A phenylalanine stands on one of the target's helices, with isoleucines and a methionine nearby and charged side chains around them. The target is the signal transduction histidine-protein kinase BarA from Legionella, or possibly a single domain of it.

Target sequence: MSTAKKNILILIVEDNTIAARTAKFIFEMLGCQVEIIENGDNAVDMAKINHYDAICMDIGLPTISGIQACSMIREYEAKNNLHSVPIIAVTGNCSPHEIEEYIAVGMQEVIAKPLTKEKAEHLLSFCRE

The starting design, a 63-residue minibinder with two helices: QRRRRSDSRLERQFRELVRILRRARRRLRRARRSGDAPAASSAERQVETLERAIAEYEEEQQQ

Folding the sequences together gives this model.
């Protein structure tokens, strides 16, 4: 078809308002469309009904953890023969063992807070194709 | 290179972040005057996050 341009759509899962708004600003500065969800359960629901190019997931969400949300999304994708959306963990501190756990559950990469323009550009490298 | 104008929506969002930063700086000053160390630490972190995002936008506009 004649769609010449792709608009990258990012889901930010973050319950801290200032962190979410600054992350949204950074991705929009890079040309992305951005949606913010504060709740892990709602993030899973949104991932099922929309085609996000990547999900930026805060691990420390209050109701279900980002790990649990990622696991549920991966199970949904496998059951429906869908491609795995890049899910990037964003966290303040984590040990090498925690990083291994995040990768094992299906996260693409772990990024330490704060989310900078450089880190966001790196995240976008996973969105090709 | 174009150091040119990004879209006007992004410029409005930038100005909104600047307003949020000004409010965070006021909260920091109040917390310091009252000796509320936890509030001051929280506000300082918010100020640093906002200042970094704003600086990155300004650098982008100069390219």
């Amino acid at each position: 078809m004649s769609t010449a341009k792709k608009n990258i759509l990012i889901l930010i899962v973050e319950d801290n308002t200032i962190a979410a708004r600054t992350a949204k600003f950074i991705f929009e500065m890079l040309g992305c469309q951005v949606e913010i969800i504060e709740n892990g359960d709602n993030a899973v629901d949104m991932a099922k009904i929309n085609h996000y190019d990547a999900i930026c997931m805060d691990i420390g969400l209050p109701t279900i953890s980002g790990i649990q949300a990622c696991s549920m999304i991966r199970e949904y994708e496998a059951k429906n023969n869908l491609h795995s959306v890049p899910i990037i963990a964003v966290t303040g501190n984590c040990s090498p063992h925690e990083i291994e756990e995040y990768i094992a559950v299906g996260m693409q990469e772990v990024i330490a807070k704060p989310l900078t323009k450089e880190k966001a550009e790196h995240l976008l490298s996973f969105c090709r194709e | 290179q174009r150091r040119r104008r990004s879209d006007s929506r992004l410029e409005r969002q930038f100005r909104e972040l600047v307003r949020i930063l000004r409010r965070a700086r006021r909260r920091l000053r109040r917390a310091r005057r009252s000796g509320d160390a936890p509030a001051a630490s929280s506000a300082e972190r918010q100020v640093e996050t906002l200042e970094r995002a704003i600086a990155e936008y300004e650098e982008e506009q100069q390219q």

Every structure and effect described here is computed by a predictive model, not measured, and real binding may differ.

## Variant 1: R25K

What is the verdict on R25K?

Prediction: Neutral. This mutation exchanges one long, positive side chain for another in the binder's first helix. The model cannot place the binder reliably with either, so there are no contacts to compare. The starting design remains the running best.

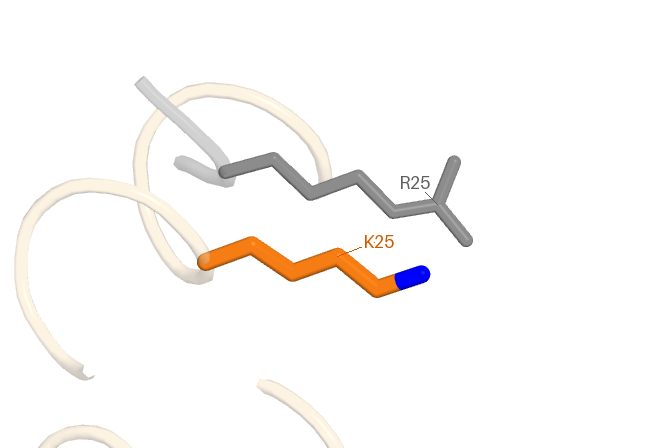
R25K, with no target residue near enough to draw; in the close-ups, old side chains are gray, new ones orange and target residues blue. In every panel, a dashed line is a polar contact in that particular model; the text counts only contacts that most of the models share.

## Variant 2: L10I, A53W, Y57W

May I ask whether L10I, A53W and Y57W together are bad news for binding?

Prediction: Yes, bad news. The binder gains a branched isoleucine in its first helix and two bulky tryptophans in its second, yet its placement stays uncertain. Contacts cannot explain the decline, and we keep the starting design.

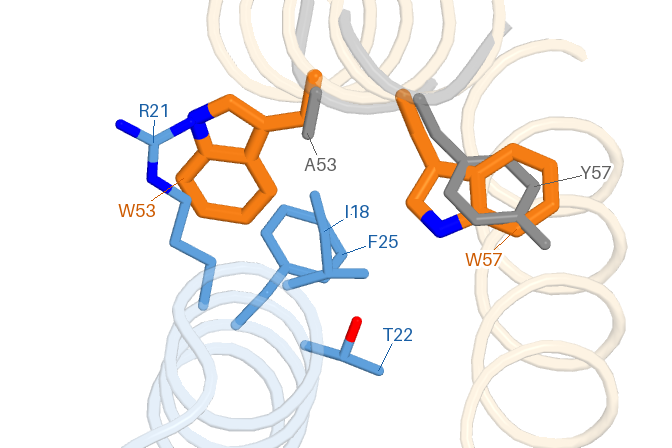
A53W and Y57W near target Ile18, Arg21, Thr22 and Phe25, with the old binder laid onto the new pose.

## Variant 3: Q46N

We need a binder at least as good as the running best. Does Q46N clear that bar?

Prediction: Yes, and by a wide margin. Shortening this second-helix side chain by one carbon gives the binder a well-defined position, with its Asn46 against target Ile18. Perhaps the shorter amide lets the helix settle closer, though we have no trustworthy earlier arrangement to compare. Q46N is carried forward.

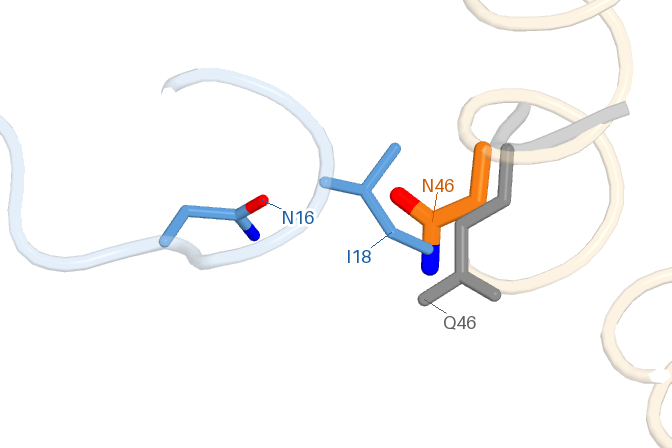
Q46N beside target Asn16 and Ile18.

## Variant 4: F14I, T49S, E60D

Do F14I, T49S and E60D affect how the binder binds?

Prediction: They seem to, as binding weakens sharply. In the running best, binder Phe14 rests on target Phe25, binder Thr49 meets target Thr22, and binder Glu60 forms a salt bridge with target Lys117. All three side chains shrink, and the model loses its certainty about where the binder sits. We cannot single out a culprit, and none of the mutations is kept.

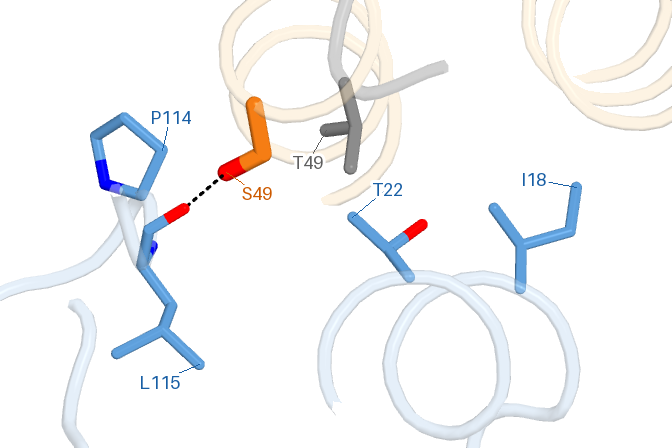
T49S with target Ile18, Thr22, Pro114 and Leu115.

## Variant 5: L10Y, E60W

Is the variant with L10Y and E60W affinity-enhancing, affinity-reducing or neutral?

Prediction: Affinity-reducing. Binder Leu10 lies across the target's Phe25, Glu28 and Met29, whereas tyrosine touches only Glu28, hydrogen bonding to its backbone. At binder position 60, tryptophan gives up the salt bridge and leans on target Met29 and Lys117. The new hydrogen bond may be poor compensation for lost nonpolar contact, but the two mutations are not separated. Both are dropped.

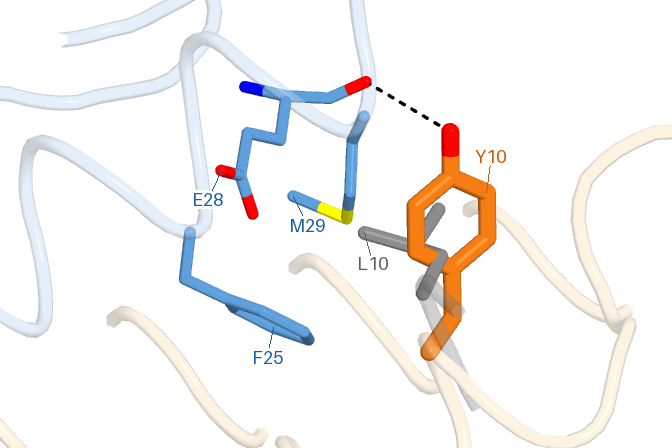
L10Y with target Phe25, Glu28 and Met29.

## Variant 6: F14K, E16Y

Are F14K and E16Y tolerated without loss of affinity?

Prediction: No, a great deal of affinity is lost. Lysine puts a charge where binder Phe14 meets target Phe25, and tyrosine replaces binder Glu16, which only grazes target Arg21. No dependable placement survives. Both variants that remove Phe14 fare badly, which suggests its ring matters, although each carries other mutations. The running best stands.

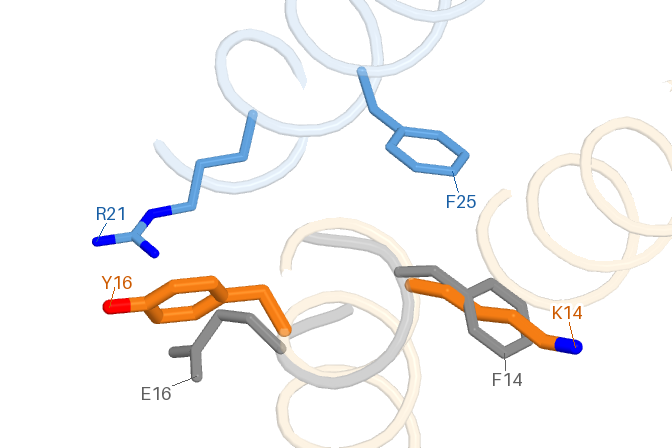
E16Y and F14K near target Arg21 and Phe25, with the variant laid onto the earlier design's pose.

## Variant 7: L17F, A24Q

What is the verdict on L17F with A24Q?

Prediction: Strongly beneficial. Binder Leu17 already touches target Thr22 and Phe25, and phenylalanine keeps both while reaching Arg21. Further along the first helix, Gln24 reaches target Ile18, where alanine has no lasting contact. Binder Gln13 also switches its hydrogen bond from target Glu28 to Arg21.

A broad ring and a longer side chain plausibly cover more of the target's helix, though we cannot divide the credit. Both mutations enter the running best.

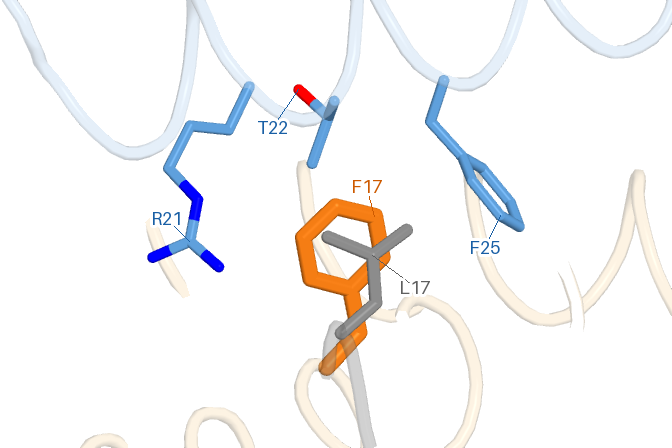
L17F against target Arg21, Thr22 and Phe25.

## Variant 8: I20F, E56R

Would I20F with E56R be bad news for binding?

Prediction: Yes, very bad news. In the running best, binder Ile20 sits against target Ile18, while binder Glu56 lies along target Lys117 and hydrogen bonds to its backbone. The variant has no reliable position on the target. Arginine may be repelled by the lysine, or phenylalanine may crowd Ile18. Neither mutation is retained.

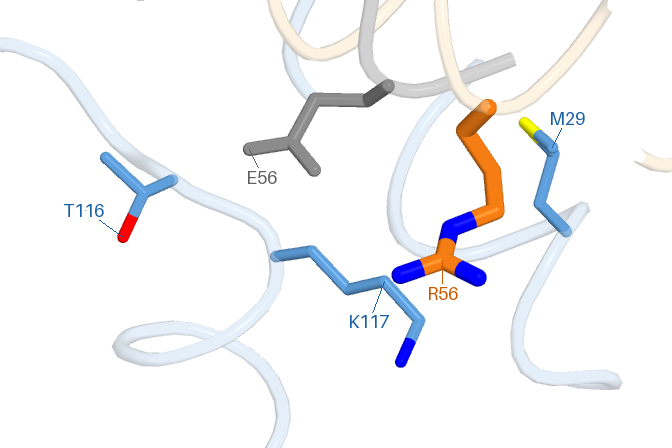
E56R near target Met29, Thr116 and Lys117.

## Variant 9: T49D, E60A

Does the variant with T49D and E60A at least match the running best?

Prediction: Yes, and it surpasses it. Binder Asp49 touches target Thr22 just as threonine does, while Ala60 forfeits the salt bridge to target Lys117 and merely brushes Met29. Elsewhere, binder Leu50 gains contact with target Thr22, and binder Phe14 leaves target Phe25.

These contacts do not clearly explain the gain, but they suggest that the Glu60 salt bridge is dispensable. Exposed ion pairs often contribute little, since water solvates both partners well. Both mutations are carried forward.

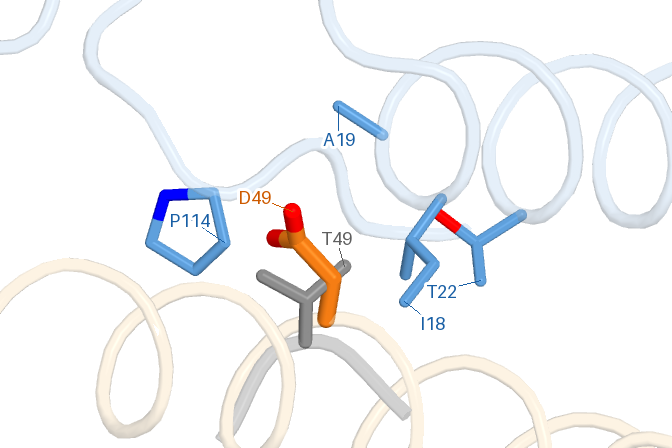
T49D with target Ile18, Ala19, Thr22 and Pro114.

## Variant 10: L50Q

Does L50Q change how the binder binds?

Prediction: It seems to, with binding far weaker. Binder Leu50, in the second helix, nestles against target Ile18 and Thr22. With glutamine there, the model can no longer seat the binder with any assurance. This mutation comes alone, so the effect is its own. A polar amide is probably costly to bury where leucine fits comfortably. Leu50 stays.

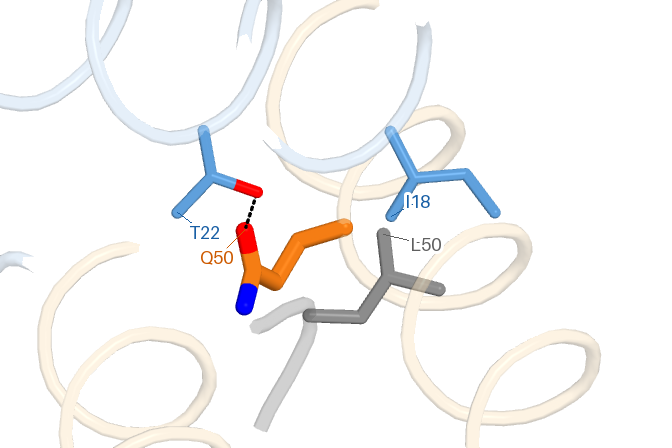
L50Q beside target Ile18 and Thr22.

## Variant 11: L10F, R52A, E56L

How should we classify L10F, R52A and E56L together: enhancing, reducing or neutral for affinity?

Prediction: Affinity-enhancing. Binder Phe10 keeps leucine's contacts with target Phe25 and Met29 and adds Glu28. Binder Ala52 still touches target Thr116, as arginine does. Binder Leu56 loses the backbone hydrogen bond to target Lys117 but stays against that residue and extends to Ile26 and Met29. Meanwhile, binder Ala53 meets target Ile26, and binder Glu59 forms a salt bridge with Lys117.

Better coverage of the nonpolar patch is a likely reason, though no mutation is isolated. All three join the running best.

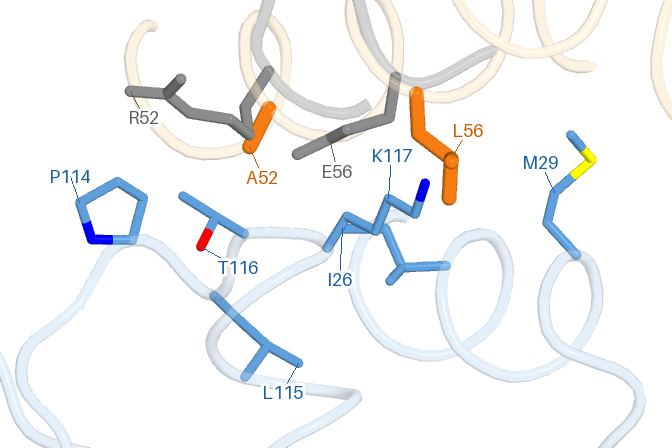
E56L and R52A with target Ile26, Met29, Pro114, Leu115, Thr116 and Lys117.

## Variant 12: E44Q, D49S

Can the binder take E44Q and D49S without losing affinity?

Prediction: Yes, with affinity about unchanged. Neither glutamate nor glutamine at binder position 44 has a consistent partner on the target. Binder Ser49 keeps aspartate's contact with target Thr22 and loses the one with Ala19. A negative charge at position 49 therefore appears unnecessary. The running best stays as it is.

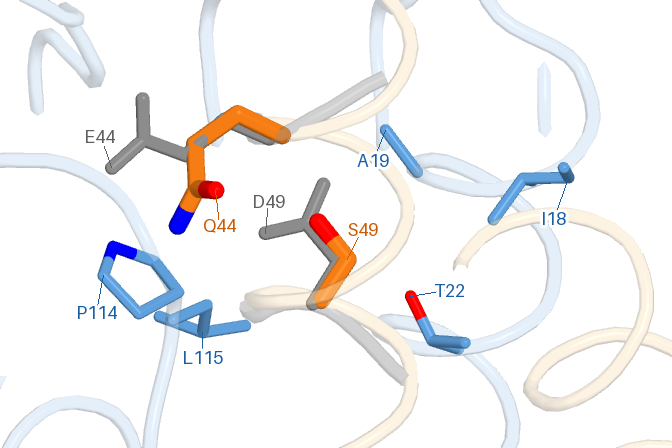
D49S and E44Q, shown with target Ile18, Ala19, Thr22, Pro114 and Leu115.

## Variant 13: F10M, F17T

And the verdict on F10M with F17T?

Prediction: Detrimental. Binder Met10 touches the same target residues as phenylalanine: Phe25, Glu28 and Met29. Binder Thr17 keeps target Phe25 and hydrogen bonds to Arg21, but no longer reaches Thr22. The binder's Gln13, Glu16 and Ile20 pick up interactions with target Arg21, while its Ala53 loses target Thr22 and Phe25.

The new interactions apparently cannot replace the packing of the rings. The contacts point more toward position 17, without proving it. Both phenylalanines stay.

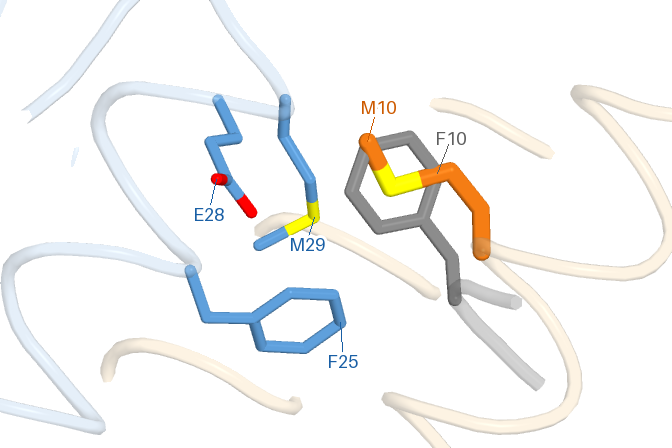
F10M against target Phe25, Glu28 and Met29.

## Variant 14: L56F

Is L56F bad news for binding?

Prediction: No, neither good nor bad. Binder Phe56 retains leucine's contacts with target Ile26, Met29 and Lys117, and also reaches Leu30. There seems to be room for a ring, but touching more of the target need not improve a design. We keep Leu56.

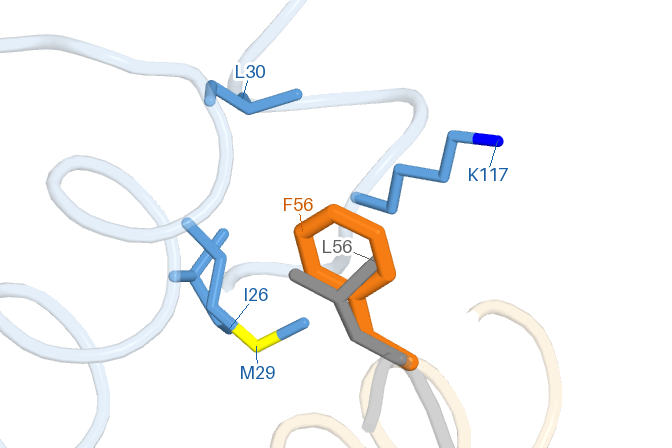
L56F among target Ile26, Met29, Leu30 and Lys117.

## Variant 15: F17W, D49E

We still want at least the equal of the running best. Do F17W and D49E deliver it?

Prediction: No, the variant falls short. Binder Trp17 touches target Arg21, Thr22 and Phe25, as phenylalanine does. Binder Glu49 keeps target Ala19 but leaves Thr22 for the loop, meeting Pro114 and hydrogen bonding to the backbone of Leu115. Binder Ile20 loses target Ile18. Either larger side chain might nudge the helices from their best fit, and neither is adopted.

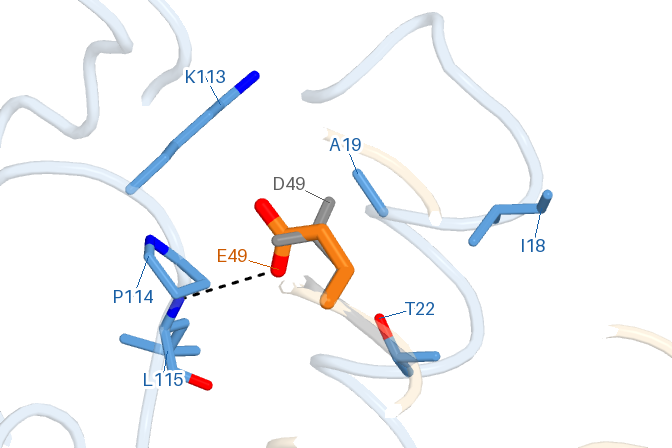
D49E with target Ile18, Ala19, Thr22, Lys113, Pro114 and Leu115.

## Variant 16: Q24E, E48S

Do Q24E and E48S make a difference to binding?

Prediction: They do not appear to. Binder position 24 touches target Ile18 as either glutamine or glutamate, and binder position 48 touches target Pro114 as either glutamate or serine. These contacts seem not to depend on charge. The running best is unchanged.

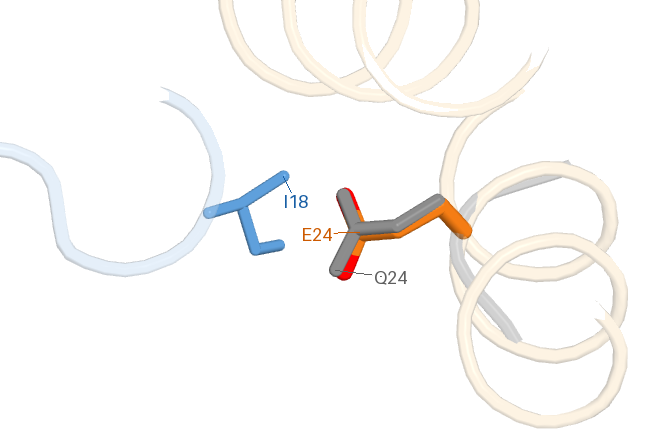
Q24E beside target Ile18.

## What does this target want?

The best design overall is variant 11, which carries L10F, L17F, A24Q, Q46N, T49D, R52A, E56L and E60A. It is predicted to be far better than the start, with a confidently modelled interface.

Final sequence: QRRRRSDSRFERQFREFVRILRRQRRRLRRARRSGDAPAASSAERNVEDLEAAIALYEEAQQQ

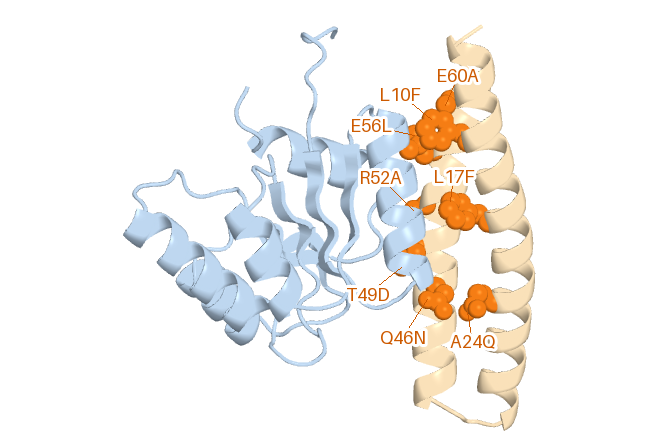
The final complex, with the target pale blue, the binder pale orange and side chains that differ from the start as orange spheres.

The predictions favor nonpolar coverage of the target's Ile18, Thr22, Phe25, Ile26 and Met29. The binder's first helix supplies phenylalanines at positions 10 and 17, both against target Phe25, and Ile20 against target Ile18. Its second helix supplies Leu50, a small Ala53, leucine or phenylalanine at 56, and Tyr57 against target Phe25 and Met29.

The clearest single-mutation evidence favors Leu50 and Asn46 in the binder, the latter hydrogen bonding to target Asn16 in the final model. Short side chains suit binder position 49, alanine serves at 52 and 60, and positions 24, 44 and 48 tolerate the polar exchanges tried. Around the edge, binder Arg9, Glu16 and Glu59 form salt bridges with target Glu28, Arg21 and Lys117, respectively.

The predictions argue most directly against glutamine at binder position 46 or 50. With less certainty, since these mutations come in groups, they discourage replacing binder Phe14, or placing tyrosine at 10, threonine or tryptophan at 17, phenylalanine at 20, glutamate at 49, tryptophan at 53, 57 or 60, or arginine at 56. Above all, they favor close nonpolar packing over an extra hydrogen bond gained at its expense.